# Varying an antibody against a GemA/Gp16 family phage protein

The target is a GemA/Gp16 family phage protein from Edwardsiella tarda.

Target sequence: MRSNAIKLIHVARRTLGLDDETYRAMLATVIPGKSSCRDMSLQELKKVINALEDKGFIVKAAKRPRRMTS

Starting Fv, heavy chain (HC) and light chain (LC), each numbered sequentially: VH: QVQLKQSGPGLVQPSQSLSITCTVSGFSLTSYEVHWVRQSPGKGLEWLGVIAISGTTEYNTPFTSRLSINKDNSKSQVFFKMNSLQSNDTAIYYCARISGYDDGGLDYWGQGTLVTVSA VL: DILLTQSPVILSVSPGERVSFSCRASQSVLDILHWYQQRTNGSPRLLIKYATQSVSGIPSRFSGSGSGTDFTLSINSVESEDIADYYCQQTLDDPLTFGAGTKLELK

Co-folded model of the target and the binder:
Amino acid sequence: MRSNAIKLIHVARRTLGLDDETYRAMLATVIPGKSSCRDMSLQELKKVINALEDKGFIVKAAKRPRRMTS
Amino acid sequence: QVQLKQSGPGLVQPSQSLSITCTVSGFSLTSYEVHWVRQSPGKGLEWLGVIAISGTTEYNTPFTSRLSINKDNSKSQVFFKMNSLQSNDTAIYYCARISGYDDGGLDYWGQGTLVTVSA
Amino acid sequence: DILLTQSPVILSVSPGERVSFSCRASQSVLDILHWYQQRTNGSPRLLIKYATQSVSGIPSRFSGSGSGTDFTLSINSVESEDIADYYCQQTLDDPLTFGAGTKLELK
Repeated sequence: MRSNAIKLIHVARRTLGLDDETYRAMLATVIPGKSSCRDMSLQELKKVINALEDKGFIVKAAKRPRRMTS
Repeated sequence: QVQLKQSGPGLVQPSQSLSITCTVSGFSLTSYEVHWVRQSPGKGLEWLGVIAISGTTEYNTPFTSRLSINKDNSKSQVFFKMNSLQSNDTAIYYCARISGYDDGGLDYWGQGTLVTVSA
Repeated sequence: DILLTQSPVILSVSPGERVSFSCRASQSVLDILHWYQQRTNGSPRLLIKYATQSVSGIPSRFSGSGSGTDFTLSINSVESEDIADYYCQQTLDDPLTFGAGTKLELK
């Protein structure tokens, strides 16, 4: 799902500590002409996730559990 | 200085449309998204939608059938239109700039437009 | 939708006191939570971004803490200009949602 990919990207950039300028430059490098996830297709978002993984982001560690008490 | 200035308050009859123009200065609509939020006694602060730098829009689900956001980058204007207003749409409507990220805070807000829908 | 529950509804304090505002999320929002001040007849003003990060132009007496589901805004020494409503907001998941607010009053 596209929304899940965007959430994962935000988790990754927060975990990696990317400031806004570095993050936007990374997006524009990975997807030329685009600097916001909101403007990307699912295929483009997957390329961004791969780039974040190359920087050391671990996908399974980024997933947050839901509340256990529900 | 970053500013968002909204068109003035409105009295709207039931079933009619609301139009608000948000004129921005101190930043470019090609570099920042603009969000719309309203504030009412019944629901408090409520996110309505966003127009991205590309012009792509996303709307909160209850509003998708009656909300339209557009912009003119060269005039630094964002246009908000909502159709079929009812009394529970009475609120203060705000445009606001997001701080760089899709998940950032809204760092500059318009002055608000009080919209009253007659009962 | 992610529900943000703010407590208490009203805080009444004397000038110079430390106060804390609580915001609890119905599910984890990581640190993707922001705090706003709204004075009477004013627009919201961003105070704290990403749970803990300072915002340019905001007095240093404002600070934020927490992550996941439990968040706190603190004013370490309340001033009369701090009389306002305070809101939390999450921006992790659509729709973006706000808490119902906490009103700060001075005694």

All structures and binding effects here are computed rather than measured, so they may be mistaken.

## 1. LC L92W

Q: LC Leu92, in CDR-L3, rests against target Lys7. What happens with the larger tryptophan of L92W?

A: Predicted binding is essentially unchanged, so the starting design stays as the template. Tryptophan keeps the Lys7 contact and reaches target Val11, but LC Leu30 loses Val11, and HC Glu33 and Asp102 lose their hydrogen bonds to target Ser36. The gains and losses may simply cancel.

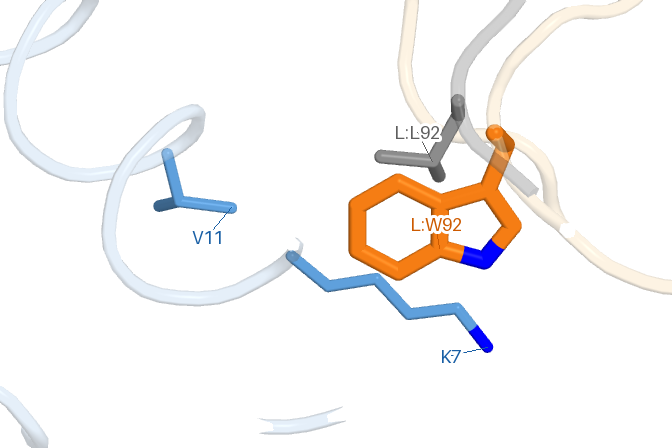
LC L92W beside target Lys7 and Val11, with the old side chain gray, the new one orange and target residues blue. Only one of the repeated predictions is pictured each time, with dashes for its possible hydrogen bonds; the text follows the consensus of the predictions, so the two can differ.

## 2. HC Y101H

Q: In CDR-H3, HC Tyr101 lies against target Asp20 and Tyr23. How does Y101H, a smaller and more polar ring, compare?

A: The calculation rates the two about equally, and the template is kept. Histidine stays against Tyr23 and trades Asp20 for packing and a hydrogen bond with target Arg24, apparently an even exchange.

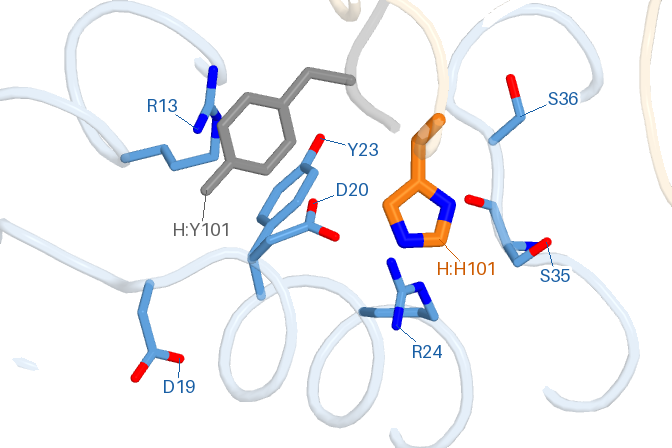
HC Y101H with nearby target residues, including Asp20, Tyr23 and Arg24.

## 3. HC D103W

Q: HC Asp103, also in CDR-H3, touches target His10 and forms a salt bridge with Arg13. What does D103W do?

A: This replacement is predicted to strengthen binding, and the variant becomes the template. The salt bridge goes, while tryptophan lies across target Ile6, His10 and Cys37. HC Asp102 shifts from His10 toward target Tyr23 and Ser36, and LC Ile32 picks up His10. The benefit could come from the added nonpolar surface or from removing an acid next to Asp102.

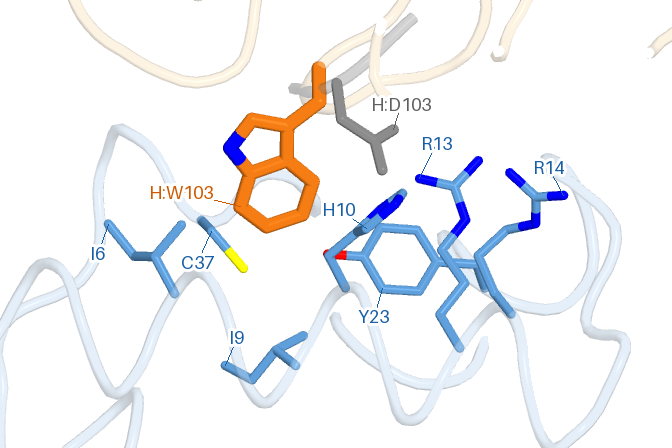
HC D103W among target residues including Ile6, His10, Arg13 and Cys37.

## 4. HC E58W/D102N

Q: HC Glu58, in CDR-H2, forms a salt bridge with target Arg38. HC Asp102, in CDR-H3, nestles among target Tyr23, Ser36 and Cys37, hydrogen bonding to the first two and to the Cys37 backbone. What follows when E58W/D102N neutralizes both acids?

A: The variant is predicted to bind far worse and is set aside. The calculation finds no reliable arrangement of the complex, so there are no new contacts to read. Either lost charge could matter, as could the bulk of tryptophan.

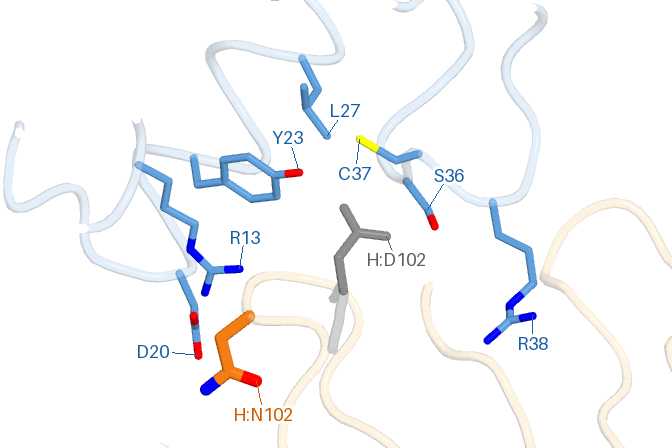
HC D102N near target Tyr23, Ser36 and Cys37, with the variant laid onto the earlier design's pose.

## 5. HC D102N

Q: What about D102N alone, which keeps HC Glu58 and changes only the residue bonded to target Tyr23, Ser36 and Cys37?

A: It too is strongly disfavored by the calculation, and the template stands. Again no trustworthy pose emerges. Asparagine is nearly the same shape as aspartate, but it is neutral and swaps an accepting oxygen for a donating NH2, so this site probably needs the carboxylate. Because D102N is so damaging alone, the previous variant says little about E58W.

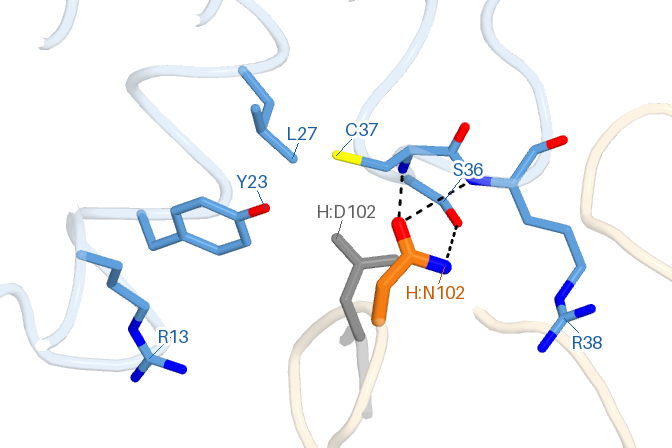
HC D102N with target residues including Tyr23, Ser36 and Cys37.

## 6. HC S54G

Q: HC Ser54, in CDR-H2, hydrogen bonds to target Asp39 through both its hydroxyl and its backbone. What is the effect of removing the side chain with S54G?

A: The variant is predicted to bind better and takes over as the template. Gly54 keeps the backbone bond, while HC Thr56 now bonds to Asp39 through backbone and side chain and touches target Arg38. HC Asp102 gives up its bond to the Cys37 backbone. The hydroxyl at 54 seems dispensable, perhaps because the loop can settle around Asp39 differently without it.

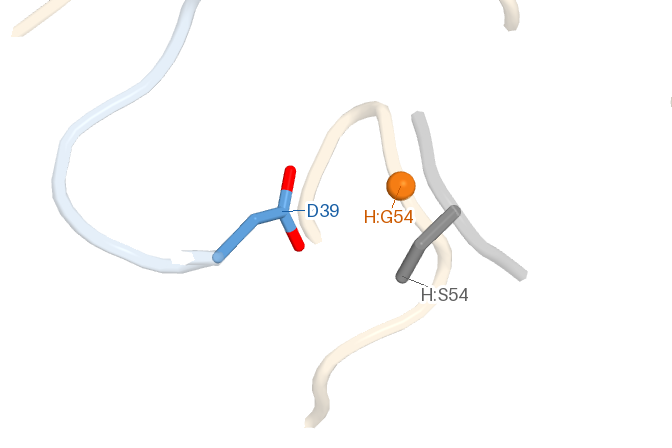
HC S54G next to target Asp39.

## 7. HC T56N/W103G

Q: HC Thr56 in CDR-H2 touches target Arg38 and bonds to Asp39, while HC Trp103 in CDR-H3 covers target Ile6 and His10. How does T56N/W103G fare?

A: The calculation favors the pair, and both replacements go into the template. Asn56 retains its backbone bond to Asp39 and adds one to the Arg38 backbone, whereas Gly103 only grazes His10. HC Gly55 also bonds to Asp39, HC Ile53 reaches target Ser35, and HC Asp102 regains the Cys37 backbone.

Neither replacement can be credited alone. Still, the large ring at 103 is not essential, which suggests that the earlier gain owed something to losing the aspartate.

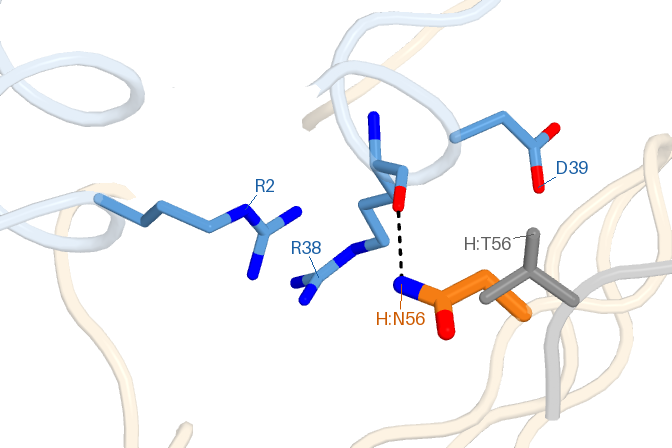
HC T56N near target Arg2, Arg38 and Asp39.

## 8. HC I53N

Q: HC Ile53, in CDR-H2, leans on Ser35 and Ser36 in a target loop. What comes of giving it a polar side chain with I53N?

A: There is no clear change in predicted binding, so isoleucine stays. Asparagine hydrogen bonds to Ser35 and still touches Ser36. A new bond on a protein surface replaces bonds to water, which may explain why it earns so little.

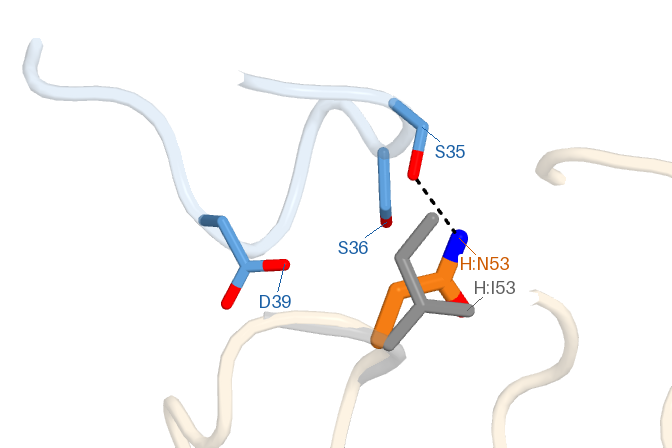
HC I53N beside target Ser35, Ser36 and Asp39.

## 9. LC D94T

Q: LC Asp94, in CDR-L3, forms a salt bridge with target Arg38. What changes with the neutral threonine of D94T?

A: The replacement is predicted to weaken binding and is not kept. Threonine makes only marginal contact with Arg38, and the salt bridge that HC Glu58 makes with target Arg2 in the template also disappears. This basic part of the target likely needs negative charge facing it.

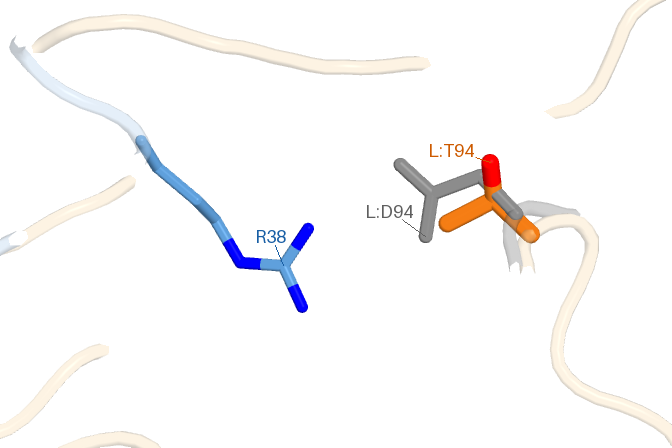
LC D94T next to target Arg38.

## 10. HC A52V

Q: HC Ala52, in CDR-H2, sits against target Arg38. What does the extra bulk of A52V do?

A: Predicted binding gets worse, and the template keeps alanine. Valine touches both Arg38 and Asp39, but HC Ile53 loses target Ser35 and Ser36, and HC Gly55 loses its backbone bond to Asp39. The branched side chain probably props the loop away from the target.

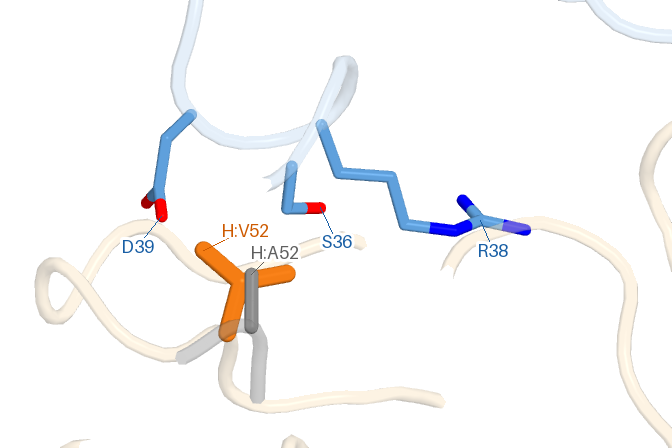
HC A52V with target Ser36, Arg38 and Asp39.

## 11. HC Y101F/LC Y50A

Q: In this template, HC Tyr101 lies against target Arg24 and hydrogen bonds to it, while its backbone bonds to Arg13. LC Tyr50, in CDR-L2, covers target Arg14. Where does HC Y101F/LC Y50A land?

A: The pair is predicted to weaken binding greatly and is dropped. Phe101 touches Arg13 and Asp20 without the former hydrogen bonds, and Ala50 hardly reaches Arg14. Aromatic rings make good partners for arginine, so uncovering Arg14 is a plausible cost. So is the missing hydroxyl at 101, and this variant cannot separate the two.

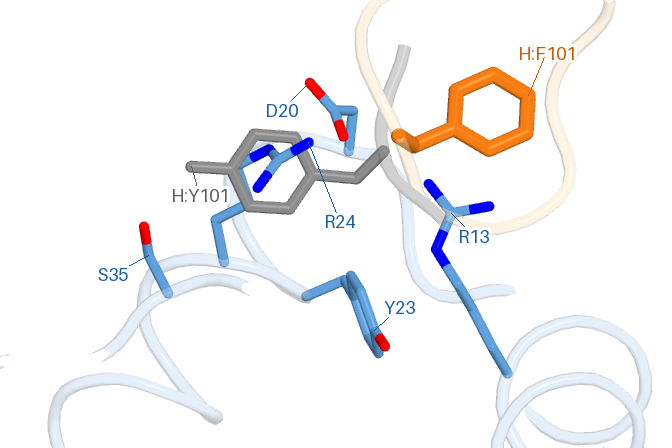
HC Y101F among target residues including Arg13, Asp20 and Arg24.

## 12. HC Y101S

Q: Y101S keeps a hydroxyl at HC 101 but removes the ring that lies against target Arg24. How does that turn out?

A: Serine is favored by the calculation and joins the template. It still touches Arg24, and it hydrogen bonds to target Asp20 through both backbone and side chain. With histidine neutral and phenylalanine part of a disfavored pair, the position seems to value a polar group more than a ring.

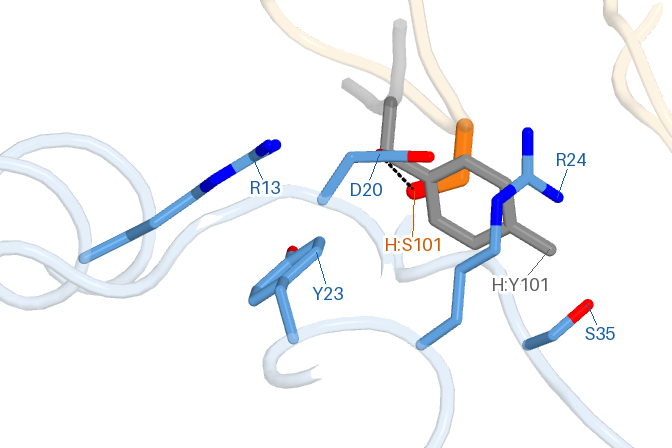
HC Y101S among target residues including Asp20, Tyr23 and Arg24.

## 13. HC D102S/LC I32K

Q: HC Asp102 bonds to target Tyr23, Ser36 and the Cys37 backbone, and its own backbone bonds to Arg13. LC Ile32, in CDR-L1, contacts target His10 and Arg14. What does HC D102S/LC I32K bring?

A: Binding is predicted to be much weaker, so the template is unchanged. Ser102 loses those hydrogen bonds and merely brushes His10, Arg13 and Tyr23. Lys32 keeps His10 but loses Arg14. Given the D102N result, the missing carboxylate is a likely cause, though a positive charge near Arg14 could add to the cost.

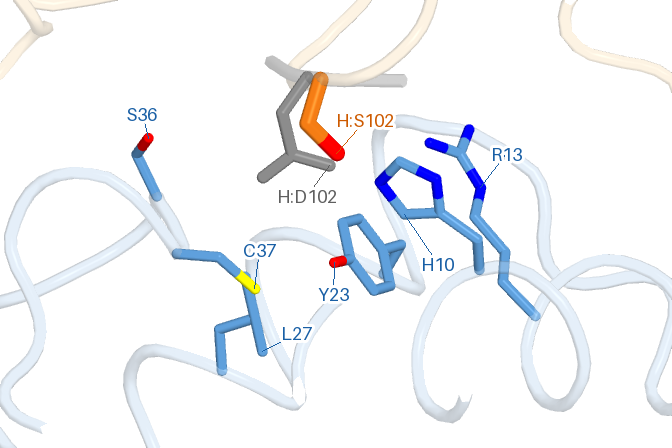
HC D102S with target residues including His10, Arg13, Tyr23 and Cys37.

## 14. HC G54L/G103S

Q: HC Gly54 offers target Asp39 a backbone hydrogen bond, and HC Gly103 is only just in reach of target His10. What happens when G54L/G103S gives each a side chain?

A: This variant is predicted to bind better, and it becomes the template. Leu54 keeps the backbone bond and lies against target Lys34 and Asp39, while Ser103 meets His10. The HC Ile53 backbone now bonds to Asp39 too. HC Ser101 trades its side-chain bond to Asp20 for one to the Ser35 backbone, and HC Asp102 gains a bond to His10 while losing those to Arg13 and Ser36.

Leucine may cover the nonpolar stem of Lys34, which neither serine nor glycine contacts, but its share of the gain is unknown.

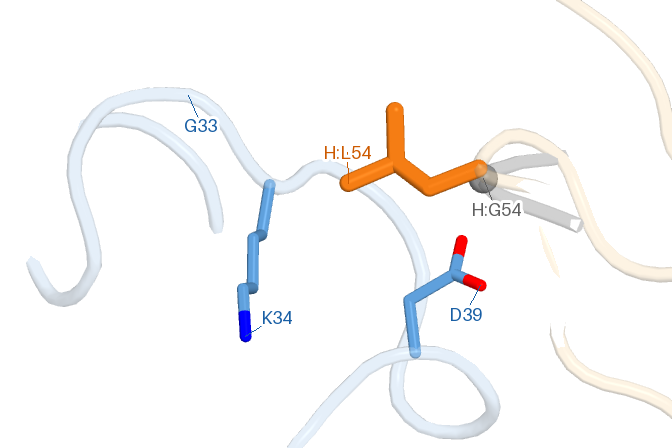
HC G54L beside target Gly33, Lys34 and Asp39.

## 15. HC L54K/G100S

Q: HC Leu54 contacts target Lys34 and Asp39, and HC Gly100, in CDR-H3, skims target Asp20 and Arg24. How does L54K/G100S compare?

A: The calculation strongly disfavors it, and the template is retained. Lys54 stays on Asp39 but loses Lys34. Ser100 gains hydrogen bonds to target Arg13 and Asp20, while HC Asp102 loses its bond to His10. Repulsion between the lysines or a distorted CDR-H3 could outweigh the new bonds, and neither replacement is tested alone.

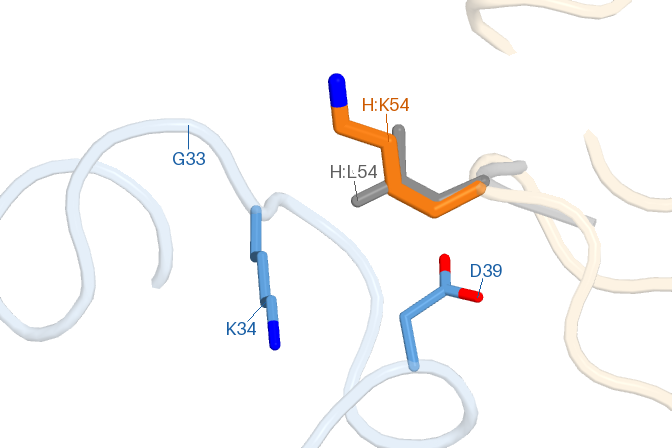
HC L54K beside target Gly33, Lys34 and Asp39.

## The resulting design

The best design is variant 14, which carries HC S54L/T56N/Y101S/D103S and an unchanged LC. It is predicted to bind far better than the starting antibody, with a confidently modelled interface.

Final sequences: VH: QVQLKQSGPGLVQPSQSLSITCTVSGFSLTSYEVHWVRQSPGKGLEWLGVIAILGNTEYNTPFTSRLSINKDNSKSQVFFKMNSLQSNDTAIYYCARISGSDSGGLDYWGQGTLVTVSA VL: DILLTQSPVILSVSPGERVSFSCRASQSVLDILHWYQQRTNGSPRLLIKYATQSVSGIPSRFSGSGSGTDFTLSINSVESEDIADYYCQQTLDDPLTFGAGTKLELK

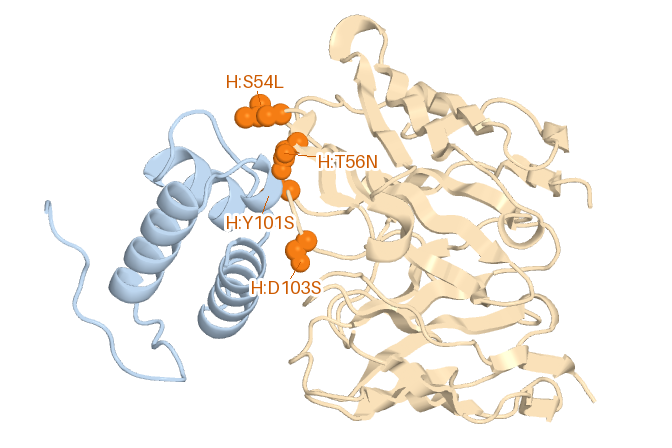
The whole final complex, with the target pale blue, the binder pale orange and side chains that differ from the start as orange spheres.

## What this target wants from a binder

Above all, the predictions favor an aspartate at HC 102, bonding to target His10, Tyr23 and the Cys37 backbone. Its neighbors at HC 101 and 103 do well as small, neutral, polar residues.

Around target Arg38 and Asp39, they favor a close-fitting CDR-H2 that offers Asp39 backbone hydrogen bonds, with a small alanine at HC 52. Leucine at HC 54 and asparagine at HC 56 suit this loop, although each arrives as half of a pair.

The target's basic residues are met by acids: LC Asp94 and HC Glu33 at Arg38, HC Glu58 at Arg2, LC Asp93 at Lys7 and LC Asp31 at Arg14. Of these, only Asp94 is tested alone. LC Ile32 and Tyr50 add nonpolar cover for Arg14.

The calculations argue against removing the charge at HC 102 or LC 94 and against enlarging HC 52 to valine. Less certainly, since the evidence comes from paired replacements, they discourage lysine at HC 54 or LC 32, serine at HC 100, and stripping the ring from LC 50.